Student: A lysine on one of the target's helices sits against both antibody chains. The target is an iron-sulfur cluster assembly accessory protein from Alphaproteobacteria: MTHDFSLSSGAKKRISEILSEQNKDTAEKSGVRILVDSGGCNGFQYKFSVDTTNTAEDIIIEEDGAIVIIDKISLDLLKGSELQYEDELMGAHFKIKNPNAASSCGCGNSFSLADEE

The starting binder is an antibody Fv: VH: DVQLQESGPSLVKPSQTLSLTCSVTGDSITSDFWSWIRKFPGNRLEYMGYVNYDDRTYYNPSLKSRISITRDTSKNQYYLDLNSVTTEDTATYYCANDSYNYWGQGTLVTVSA VL: DIVLTQSPATLSVTPGNSVSLSCRASQSVSMLLHWYQQKSHESPRLLIKFTSMLQSGIPSRFSGSGSGTDFTLSINSVETEDFGMYFCQQVMESPYTFGGGTKLEIK

Backbone model:
């Protein structure tokens, strides 16, 4: 139900569109995987992919035909966050609004946690 | 307010099954990952495994087929079964949620003839 | 399994002084390391997540730093309530192993 991670209406709409195109010829359900990985300009970065598999460590969020897959460690870093979708002049992309981030790069694709400096 | 409480026997004989219950109040067992962790004499902690919000499990390979973690959503409880115990399984057993901010008080289980 | 080595095993300190506790991993765990305090007859208390994220209700005299294989828990101006055991835990890969602990005691 609530995993302290939310999807904007725009993100749900876009995910539903992506997933409906993925499985026109199969019965398998896909989801958009969100992974918080090491790397990027600030030490952590978000990765988005379409995945047809999941394991016991994954949380599956299903809302209004949108399916999101997040492993439990990534979710712990993403608690309180919202997945957004922006369609602007520079291009359309997913964006994460993450209150746990001390800094992020201009594109919003990487972040660091708060520390003493 | 979330609370976890372990219950079960404090003494188990070698070769028997150690069975513990974790009772959860203040949250639904279906909303999180629920873990078992044990602390041996000498302050060594070992992560044993979990049951997730959707009744799937992970077990530490060091425990292999000896361990089983199950749940009962109608009682809002989850359980540890550890088969074929030896004196080396003597430890304080804790239940905890995935964020590790809620722990039970711990229960000491002694394995002795 | 990833082995976490904590040092020193015992650290004696006079209240008011500052200390640093070390946790070293056998392979990189990125920033995926947590710190706990455990006092006698109590459950572990989560202090810091992900190397440096101070948890709600934990005094600001606690801080964490490091990355990869070398991590430090710092306590600025130790208070008498801080004495007890301290453990690190990696959450990079299962099983989520713990360090052997550092005992902080009054000098």
């Amino acid at each position: 139900m609530t995993h302290d991670f939310s999807l904007s209406s725009g993100a749900k709409k876009r995910i539903s569109e992506i997933l409906s195109e993925q499985n026109k010829d199969t019965a398998e359900k896909s989801g958009v995987r969100i992974l918080v990985d090491s790397g990027g300009c600030n030490g952590f970065q978000y990765k988005f992919s379409v995945d047809t598999t999941n394991t016991a460590e994954d949380i599956i969020i299903e809302e209004d035909g949108a399916i999101v897959i997040i492993d439990k460690i990534s979710l712990d870093l993403l608690k309180g966050s919202e997945l957004q979708y922006e369609d602007e002049l520079m291009g359309a992309h997913f964006k994460i609004k993450n209150p746990n981030a001390a800094s992020s790069c201009g594109c919003g694709n990487s972040f660091s946690l708060a520390d003493e400096e | 307010d979330v609370q976890l409480q372990e219950s079960g026997p404090s003494l188990v004989k070698p070769s028997q099954t150690l069975s513990l219950t974790c009772s959860v109040t203040g949250d639904s067992i279906t909303s999180d990952f629920w873990s078992w962790i044990r602390k041996f004499p000498g302050n060594r902690l070992e992560y044993m495994g979990y049951v997730n919000y959707d009744d799937r499990t992970y077990y530490n390979p060091s425990l292999k087929s000896r361990i089983s973690i199950t749940r009962d959503t109608s009682k809002n409880q989850y359980y540890l079964d550890l088969n074929s115990v030896t004196t080396e399984d003597t430890a304080t057993y804790y239940c905890a949620n995935d964020s590790y901010n809620y722990w039970g008080q711990g229960t000491l289980v002694t394995v002795s003839a | 399994d990833i082995v976490l080595t904590q040092s020193p095993a015992t650290l004696s300190v006079t209240p008011g002084n500052s200390v640093s506790l070390s946790c070293r991993a056998s392979q990189s765990v990125s920033m995926l390391l947590h710190w706990y305090q455990q006092k006698s007859h109590e459950s572990p208390r989560l202090l810091i997540k992900f190397t440096s994220m101070l948890q709600s209700g934990i005094p600001s005299r606690f801080s964490g730093s490091g990355s990869g294989t070398d991590f430090t828990l710092s306590i600025n101006s130790v208070e008498t309530e801080d004495f007890g055991m301290y453990f690190c835990q990696q959450v990079m890969e299962s099983p989520y192993t713990f360090g052997g602990g550092t005992k902080l005691e009054i000098k």

How is that lysine held?

Tutor: That is K72. Heavy D98 forms a salt bridge with it, while heavy F33, heavy Y50 and light Y96 pack around it. Heavy CDR2 follows the target from N54 to I60, and the light chain covers I73, D76 and L77. All structures and outcomes here are computed predictions, unconfirmed by experiment. Numbering is sequential along each chain, and residues without a heavy or light label are the target's.

Student: Call the best design so far the reference. What does heavy S31G/light S52E do to it?

Tutor: The mutant underperforms badly in silico. Heavy S31 only grazed H3, and light S52 grazed L113 and D115, yet no reliable binding arrangement emerges. Glutamate might repel D115, but such faint contacts explain little.

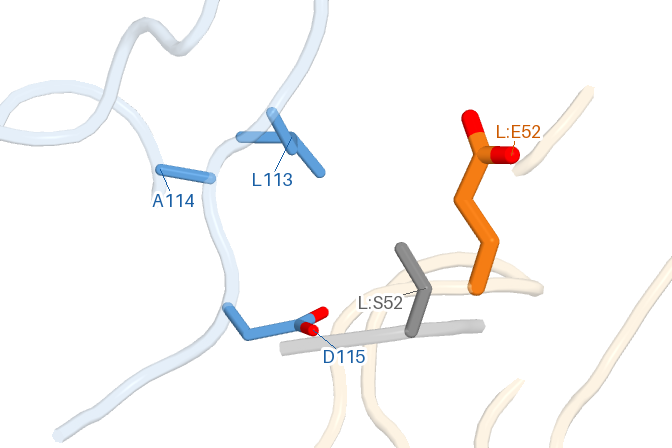
Light S52E near L113, A114 and D115, with the old side chain gray, the new one orange and target residues blue. Throughout, dashed lines are the polar contacts of just the one model drawn; the text follows the consensus of the predictions, so the two can differ.

Student: What about heavy D98N/S99R, in CDR3?

Tutor: It also underperforms by a wide margin. Heavy D98 paired with K72, and heavy S99 hydrogen-bonded to K79. The mutant cannot be placed with confidence; possibly a more positive loop sits poorly beside these lysines.

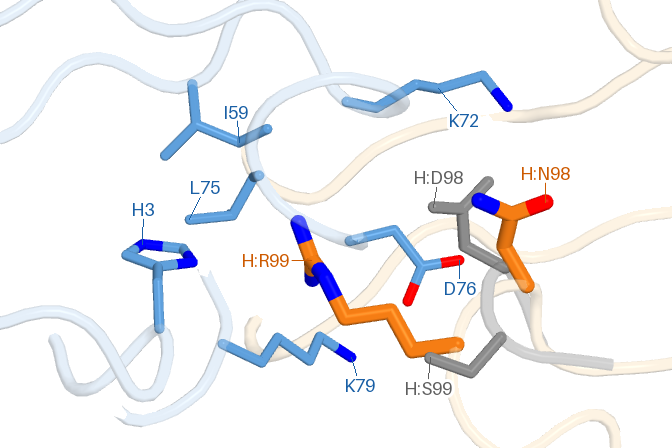
Heavy D98N/S99R laid onto the reference pose, near K72, D76 and K79.

Student: And heavy Y50V/R56G with light F50M?

Tutor: That underperforms in silico. Valine at heavy 50 still touches E57 but gives up A56, K72 and the hydrogen bond to the E57 backbone. Heavy G56 loses arginine's bonds to N54 and T55, and light M50 keeps I73 and L77 but not D76 or L113. New contacts elsewhere, including heavy S99 with D76, apparently fail to compensate.

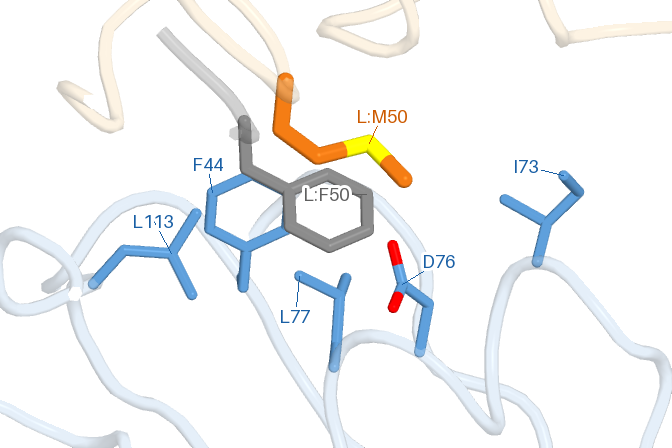
Light F50M among I73, D76, L77 and L113.

Student: How does light F50K/Y96W fare?

Tutor: It underperforms severely, with no dependable model of the complex. Light F50 lay against I73, L77 and L113, a greasy patch likely to disfavor a charge. Tryptophan could also crowd K72, where light Y96 rested.

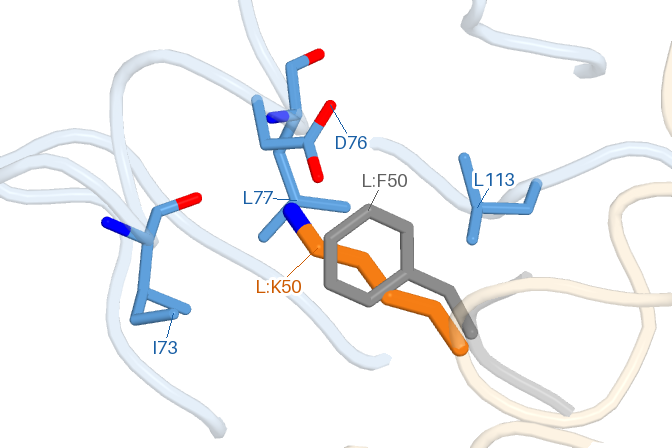
Light F50K overlaid on the reference pose, beside I73, D76, L77 and L113.

Student: Suppose we take heavy R56E/D98F with light S52N.

Tutor: In silico, it falls far below the reference, and its placement is uncertain. Heavy R56 bonded to N54 and T55, heavy D98 paired with K72, and light S52 was peripheral. Glutamate cannot donate arginine's hydrogen bonds, a plausible cost, but no single swap can be blamed.

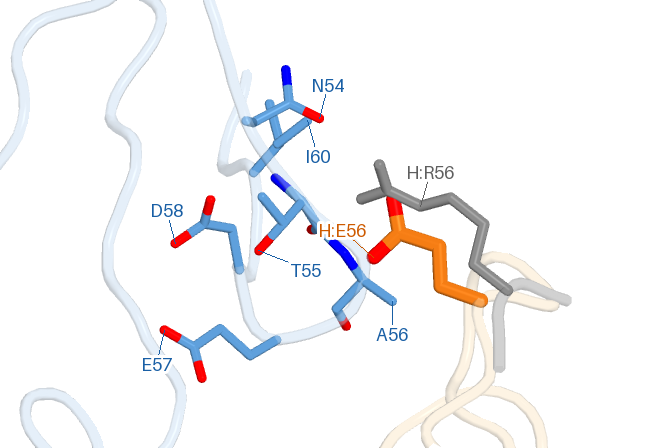
Heavy R56E on the reference pose, near N54, T55, A56 and D58.

Student: What happens with light L32W/Q55L?

Tutor: It outperforms in silico and becomes the reference. Light L32, in CDR1, reached only I73; tryptophan spans V36, D37, S38, F44 and I73. Light L55 just brushes E116, where glutamine had no lasting contact, and light M53 gains D115. The broad ring linking strand and helix is the likelier contributor, though the swaps arrive together.

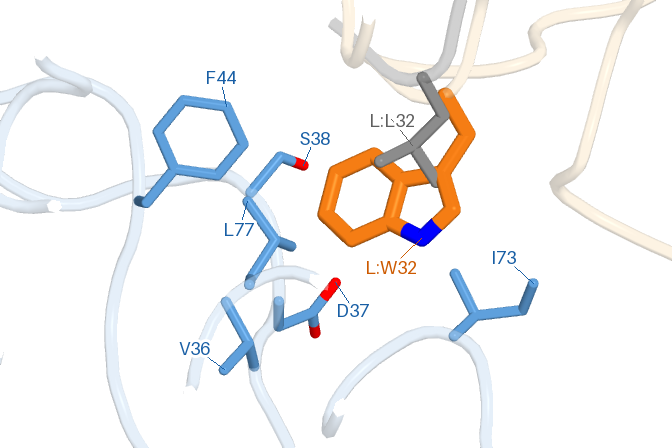
Light L32W with V36, D37, S38, F44 and I73.

Student: On that background, heavy D55G with light F50Y/M92R?

Tutor: This mutant outperforms the reference, and all three swaps carry forward. Light Y50 keeps phenylalanine's packing and adds a hydrogen bond to D76, so its hydroxyl appears to suit the patch's polar edge. Light R92 forms a salt bridge with D37, where methionine made no stable contact. Heavy 55 has none before or after.

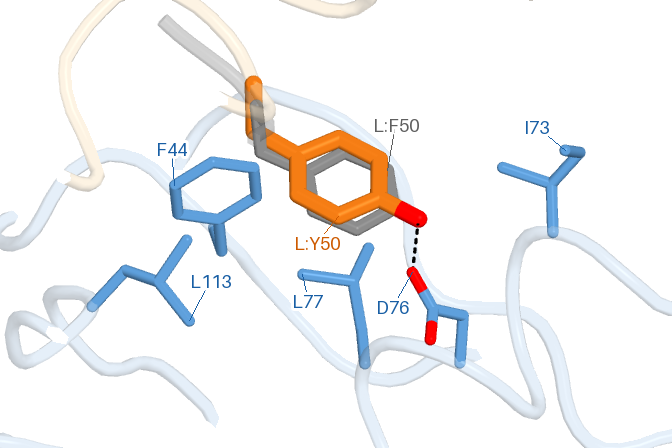
Light F50Y beside I73, D76, L77 and L113.

Student: How about heavy R56E/light W32L?

Tutor: The pair underperforms in silico. Heavy E56 still rests on A56 but loses the hydrogen bonds to N54 and the T55 and D58 backbone. Light L32 retreats to I73 alone. Either loss could matter.

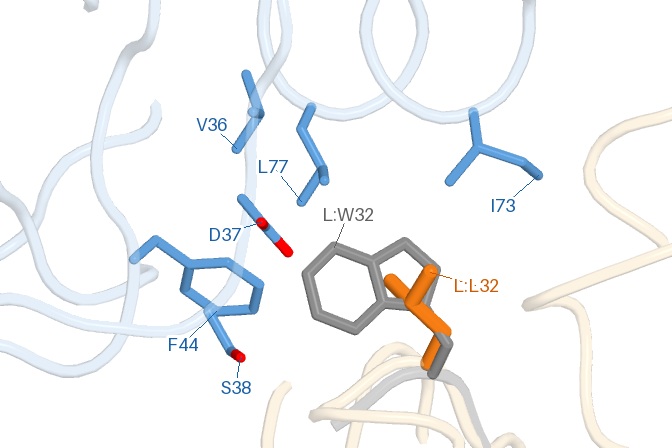
Light W32L facing V36, D37, S38, F44 and I73.

Student: And light W32L/Y50F?

Tutor: Restoring these two starting residues underperforms. Leucine again lets go of the strand residues, phenylalanine cannot hydrogen-bond to D76, and the bridge from light R92 to D37 disappears too. Heavy R56 is intact here, which supports the value of the two light-chain aromatics as a pair.

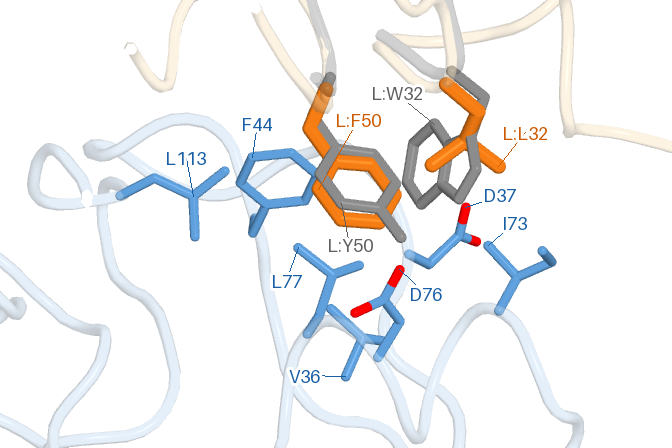
Light W32L/Y50F with D37, F44, I73 and D76.

Student: What comes of heavy F33R/Y50K with light Y50K?

Tutor: It underperforms drastically in silico and finds no convincing fit. Both heavy-chain rings packed against E57 and K72, while light Y50 covered the helix and L113. Despite the acidic residues nearby, flexible positive side chains seem a poor substitute for this set of rings.

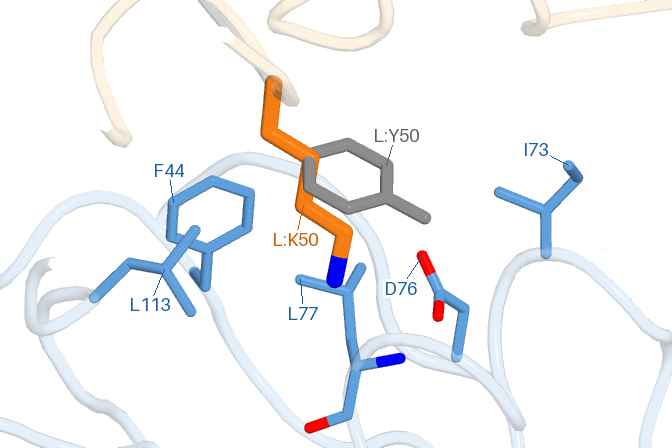
Light Y50K superimposed on the reference pose, near I73, D76, L77 and L113.

Student: What does light L54I/L55M do, in CDR2?

Tutor: It comes out about level, so the reference stays. Light I54, like leucine, packs against D115 and bonds through its backbone to D115 and E116. Light M55 keeps leucine's contact with E116. Backbone bonds can plausibly survive such conservative swaps.

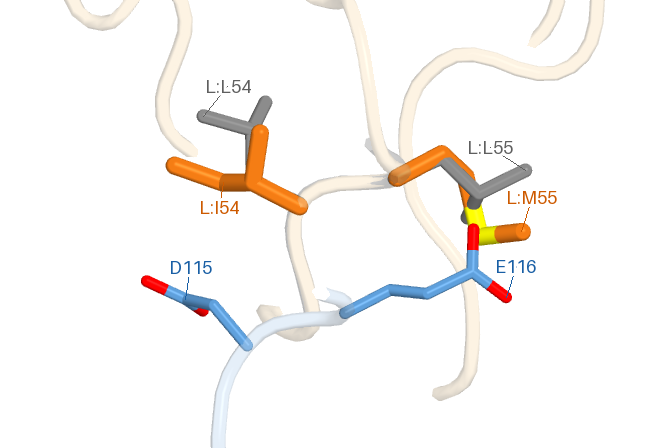
Light L54I/L55M alongside D115 and E116.

Student: And heavy F33W/light R92K?

Tutor: It roughly matches the reference in silico and is not kept. Heavy W33 retains E57, I59 and K72, adding D58, L75 and a hydrogen bond to the A56 backbone. However, light K92 loses the D37 bridge, and light W32 slips off S38. Gains and losses may cancel.

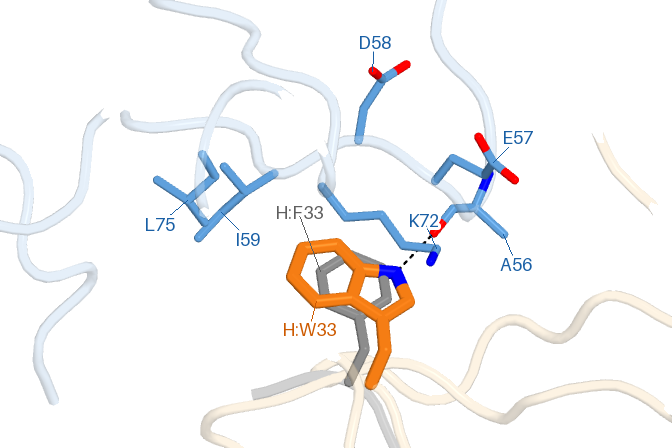
Heavy F33W amid A56, E57, D58, I59, K72 and L75.

Student: Where does light M53G/L54F land?

Tutor: It underperforms the reference. Light M53 lay across L113, D115 and E116, and glycine has no side chain to do that. Light F54 still touches D115 but lacks leucine's backbone bonds, and light S56 stops packing against E116. The modelled hold on the target's tail seems to loosen.

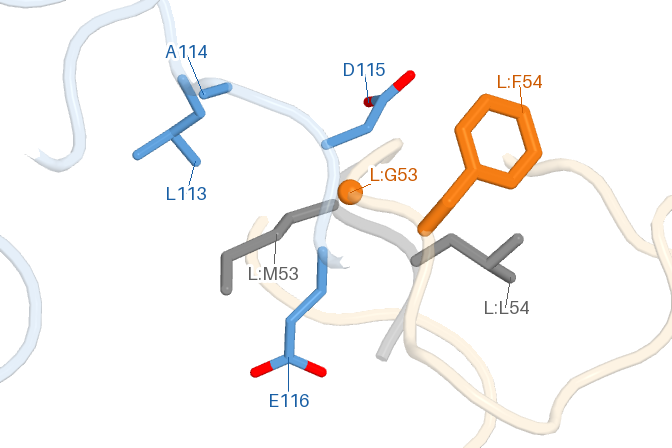
Light M53G/L54F next to L113, D115 and E116.

Student: What about heavy S31N/D98F?

Tutor: This one outperforms in silico and takes over as the reference. Heavy F98 trades aspartate's salt bridge for packing against both K72 and I73, while heavy D32 now pairs with K72. Heavy Y50 and light Y96 lose their K72 contacts, and heavy N31 merely skims T2, where serine had no settled contact. Lysine has a greasy stem and a charged tip, so a ring and a separate acid may serve it well. The earlier mutant carrying heavy D98F had different companion swaps and a different background; neither mutant isolates it.

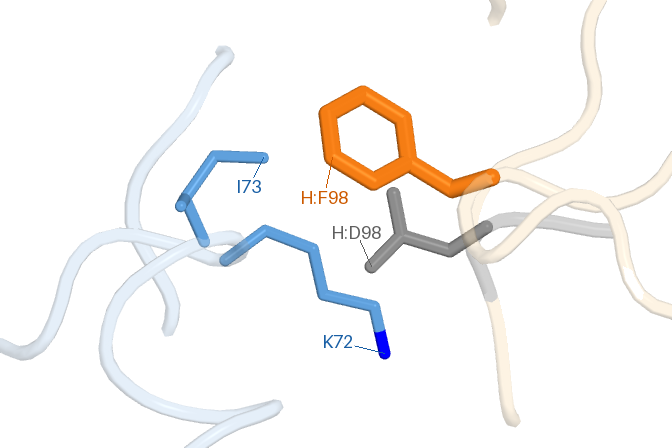
Heavy D98F beside K72 and I73.

Student: How does heavy Y53F/R56D with light L54Q compare?

Tutor: It underperforms sharply. Heavy F53 keeps H3 and I59 but lacks the hydroxyl that bonded to the I60 backbone. Heavy D56 loses the bonds to N54 and T55 and scarcely reaches A56. Light Q54 preserves leucine's contacts, so suspicion falls on the heavy swaps.

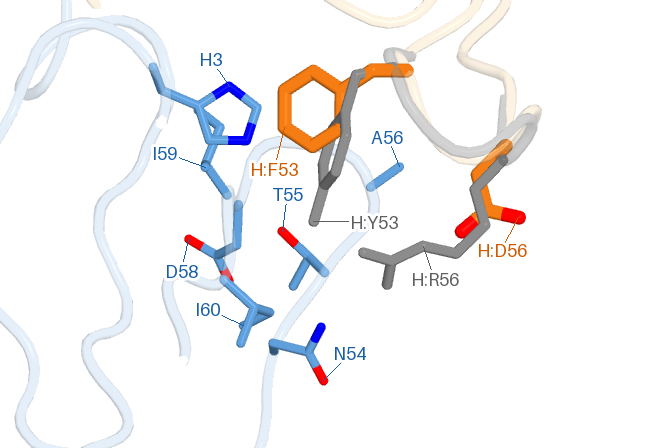
Heavy Y53F/R56D with H3, N54, T55, I59 and I60.

Student: And light Y50E/L54Y?

Tutor: In silico it underperforms heavily, leaving no trustworthy pose. Light Y50 bonded to D76 and packed against L77 and L113; glutamate there would probably repel D76. Light L54 held D115 and E116, which a bulky ring might disturb.

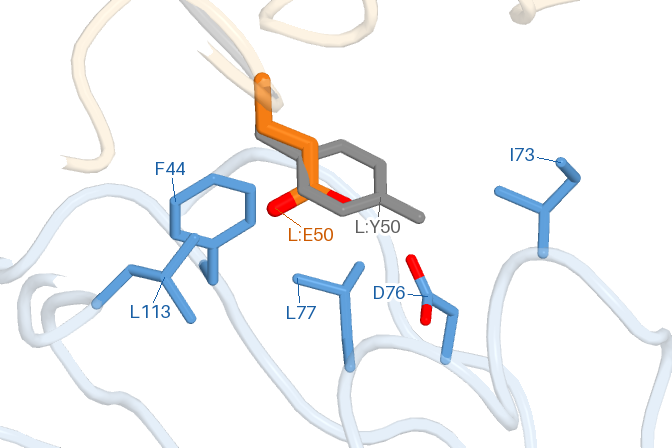
Light Y50E placed on the reference pose, near D76, L77 and L113.

Student: What is the result for light L54F/L55I/Y96G?

Tutor: It greatly underperforms the reference. Light F54 touches D115 and E116 but again lacks the backbone bonds, and light I55 only grazes E116, where leucine packed. Light G96 forfeits the hydrogen bond that tyrosine now makes to E57. Light S56 also loses E116, and light Y50 loses L113, so the cost may be shared.

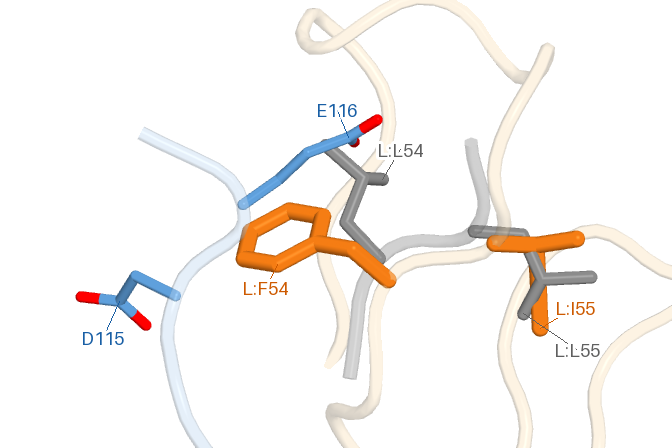
Light L54F/L55I by D115 and E116.

Student: And heavy Y53H/F98L with light Y96R?

Tutor: That underperforms by a large margin in silico. Heavy H53 keeps I59 but loses H3 and the I60 bond, while heavy L98 no longer holds K72 or I73. Light R96 turns the E57 hydrogen bond into a salt bridge, apparently too little to offset this, and other light-chain contacts with V36, L113 and E116 are lost.

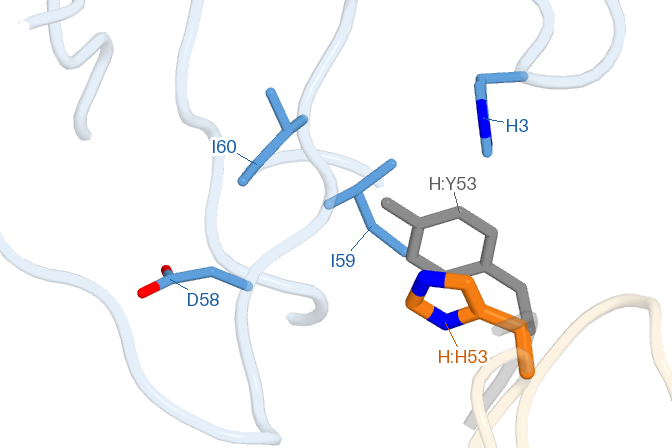
Heavy Y53H near H3, D58, I59 and I60.

Student: Which design comes out best overall?

Tutor: The one carrying heavy S31N/D55G/D98F and light L32W/F50Y/Q55L/M92R. It far outperforms the start in silico, and its interface is predicted with confidence. Its sequence is: VH: DVQLQESGPSLVKPSQTLSLTCSVTGDSITNDFWSWIRKFPGNRLEYMGYVNYDGRTYYNPSLKSRISITRDTSKNQYYLDLNSVTTEDTATYYCANFSYNYWGQGTLVTVSA VL: DIVLTQSPATLSVTPGNSVSLSCRASQSVSMWLHWYQQKSHESPRLLIKYTSMLLSGIPSRFSGSGSGTDFTLSINSVETEDFGMYFCQQVRESPYTFGGGTKLEIK

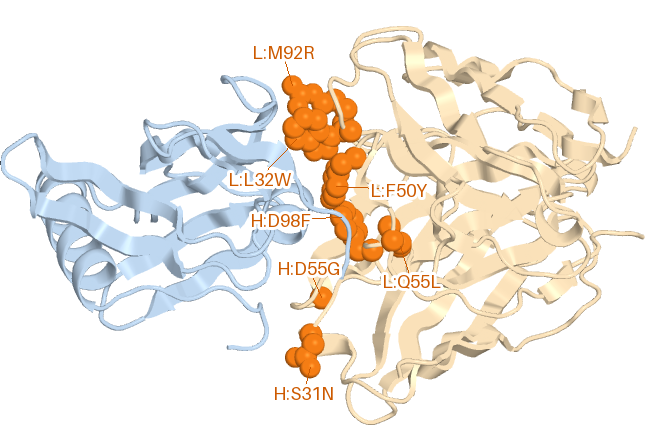
The whole final complex, with the target pale blue, the binder pale orange and side chains that differ from the start as orange spheres.

Student: So what does this target want from a binder?

Tutor: The predictions favor aromatic cover over the helix and its neighbors: heavy F98 on K72 and I73, a ring at heavy 33 against I59 and K72, light W32 reaching from I73 to the strands, and light Y50 on L77 and L113 with a hydrogen bond to D76. Charges pair around that core: heavy D32 with K72, light K49 with D76, and light R92 with D37.

They also favor hydrogen-bond donors along N54 to I60, supplied by heavy Y50, heavy N52, heavy Y53, heavy R56 and light Y96. At the target's tail, they favor a packing side chain such as methionine at light 53, and leucine or isoleucine at light 54 with its backbone bonds intact.

Because the swaps come in groups, the warnings are inferences: avoid acids or glycine at heavy 56, either charge at light 50, rings at light 54, and loss of the tyrosines at heavy 50 and heavy 53.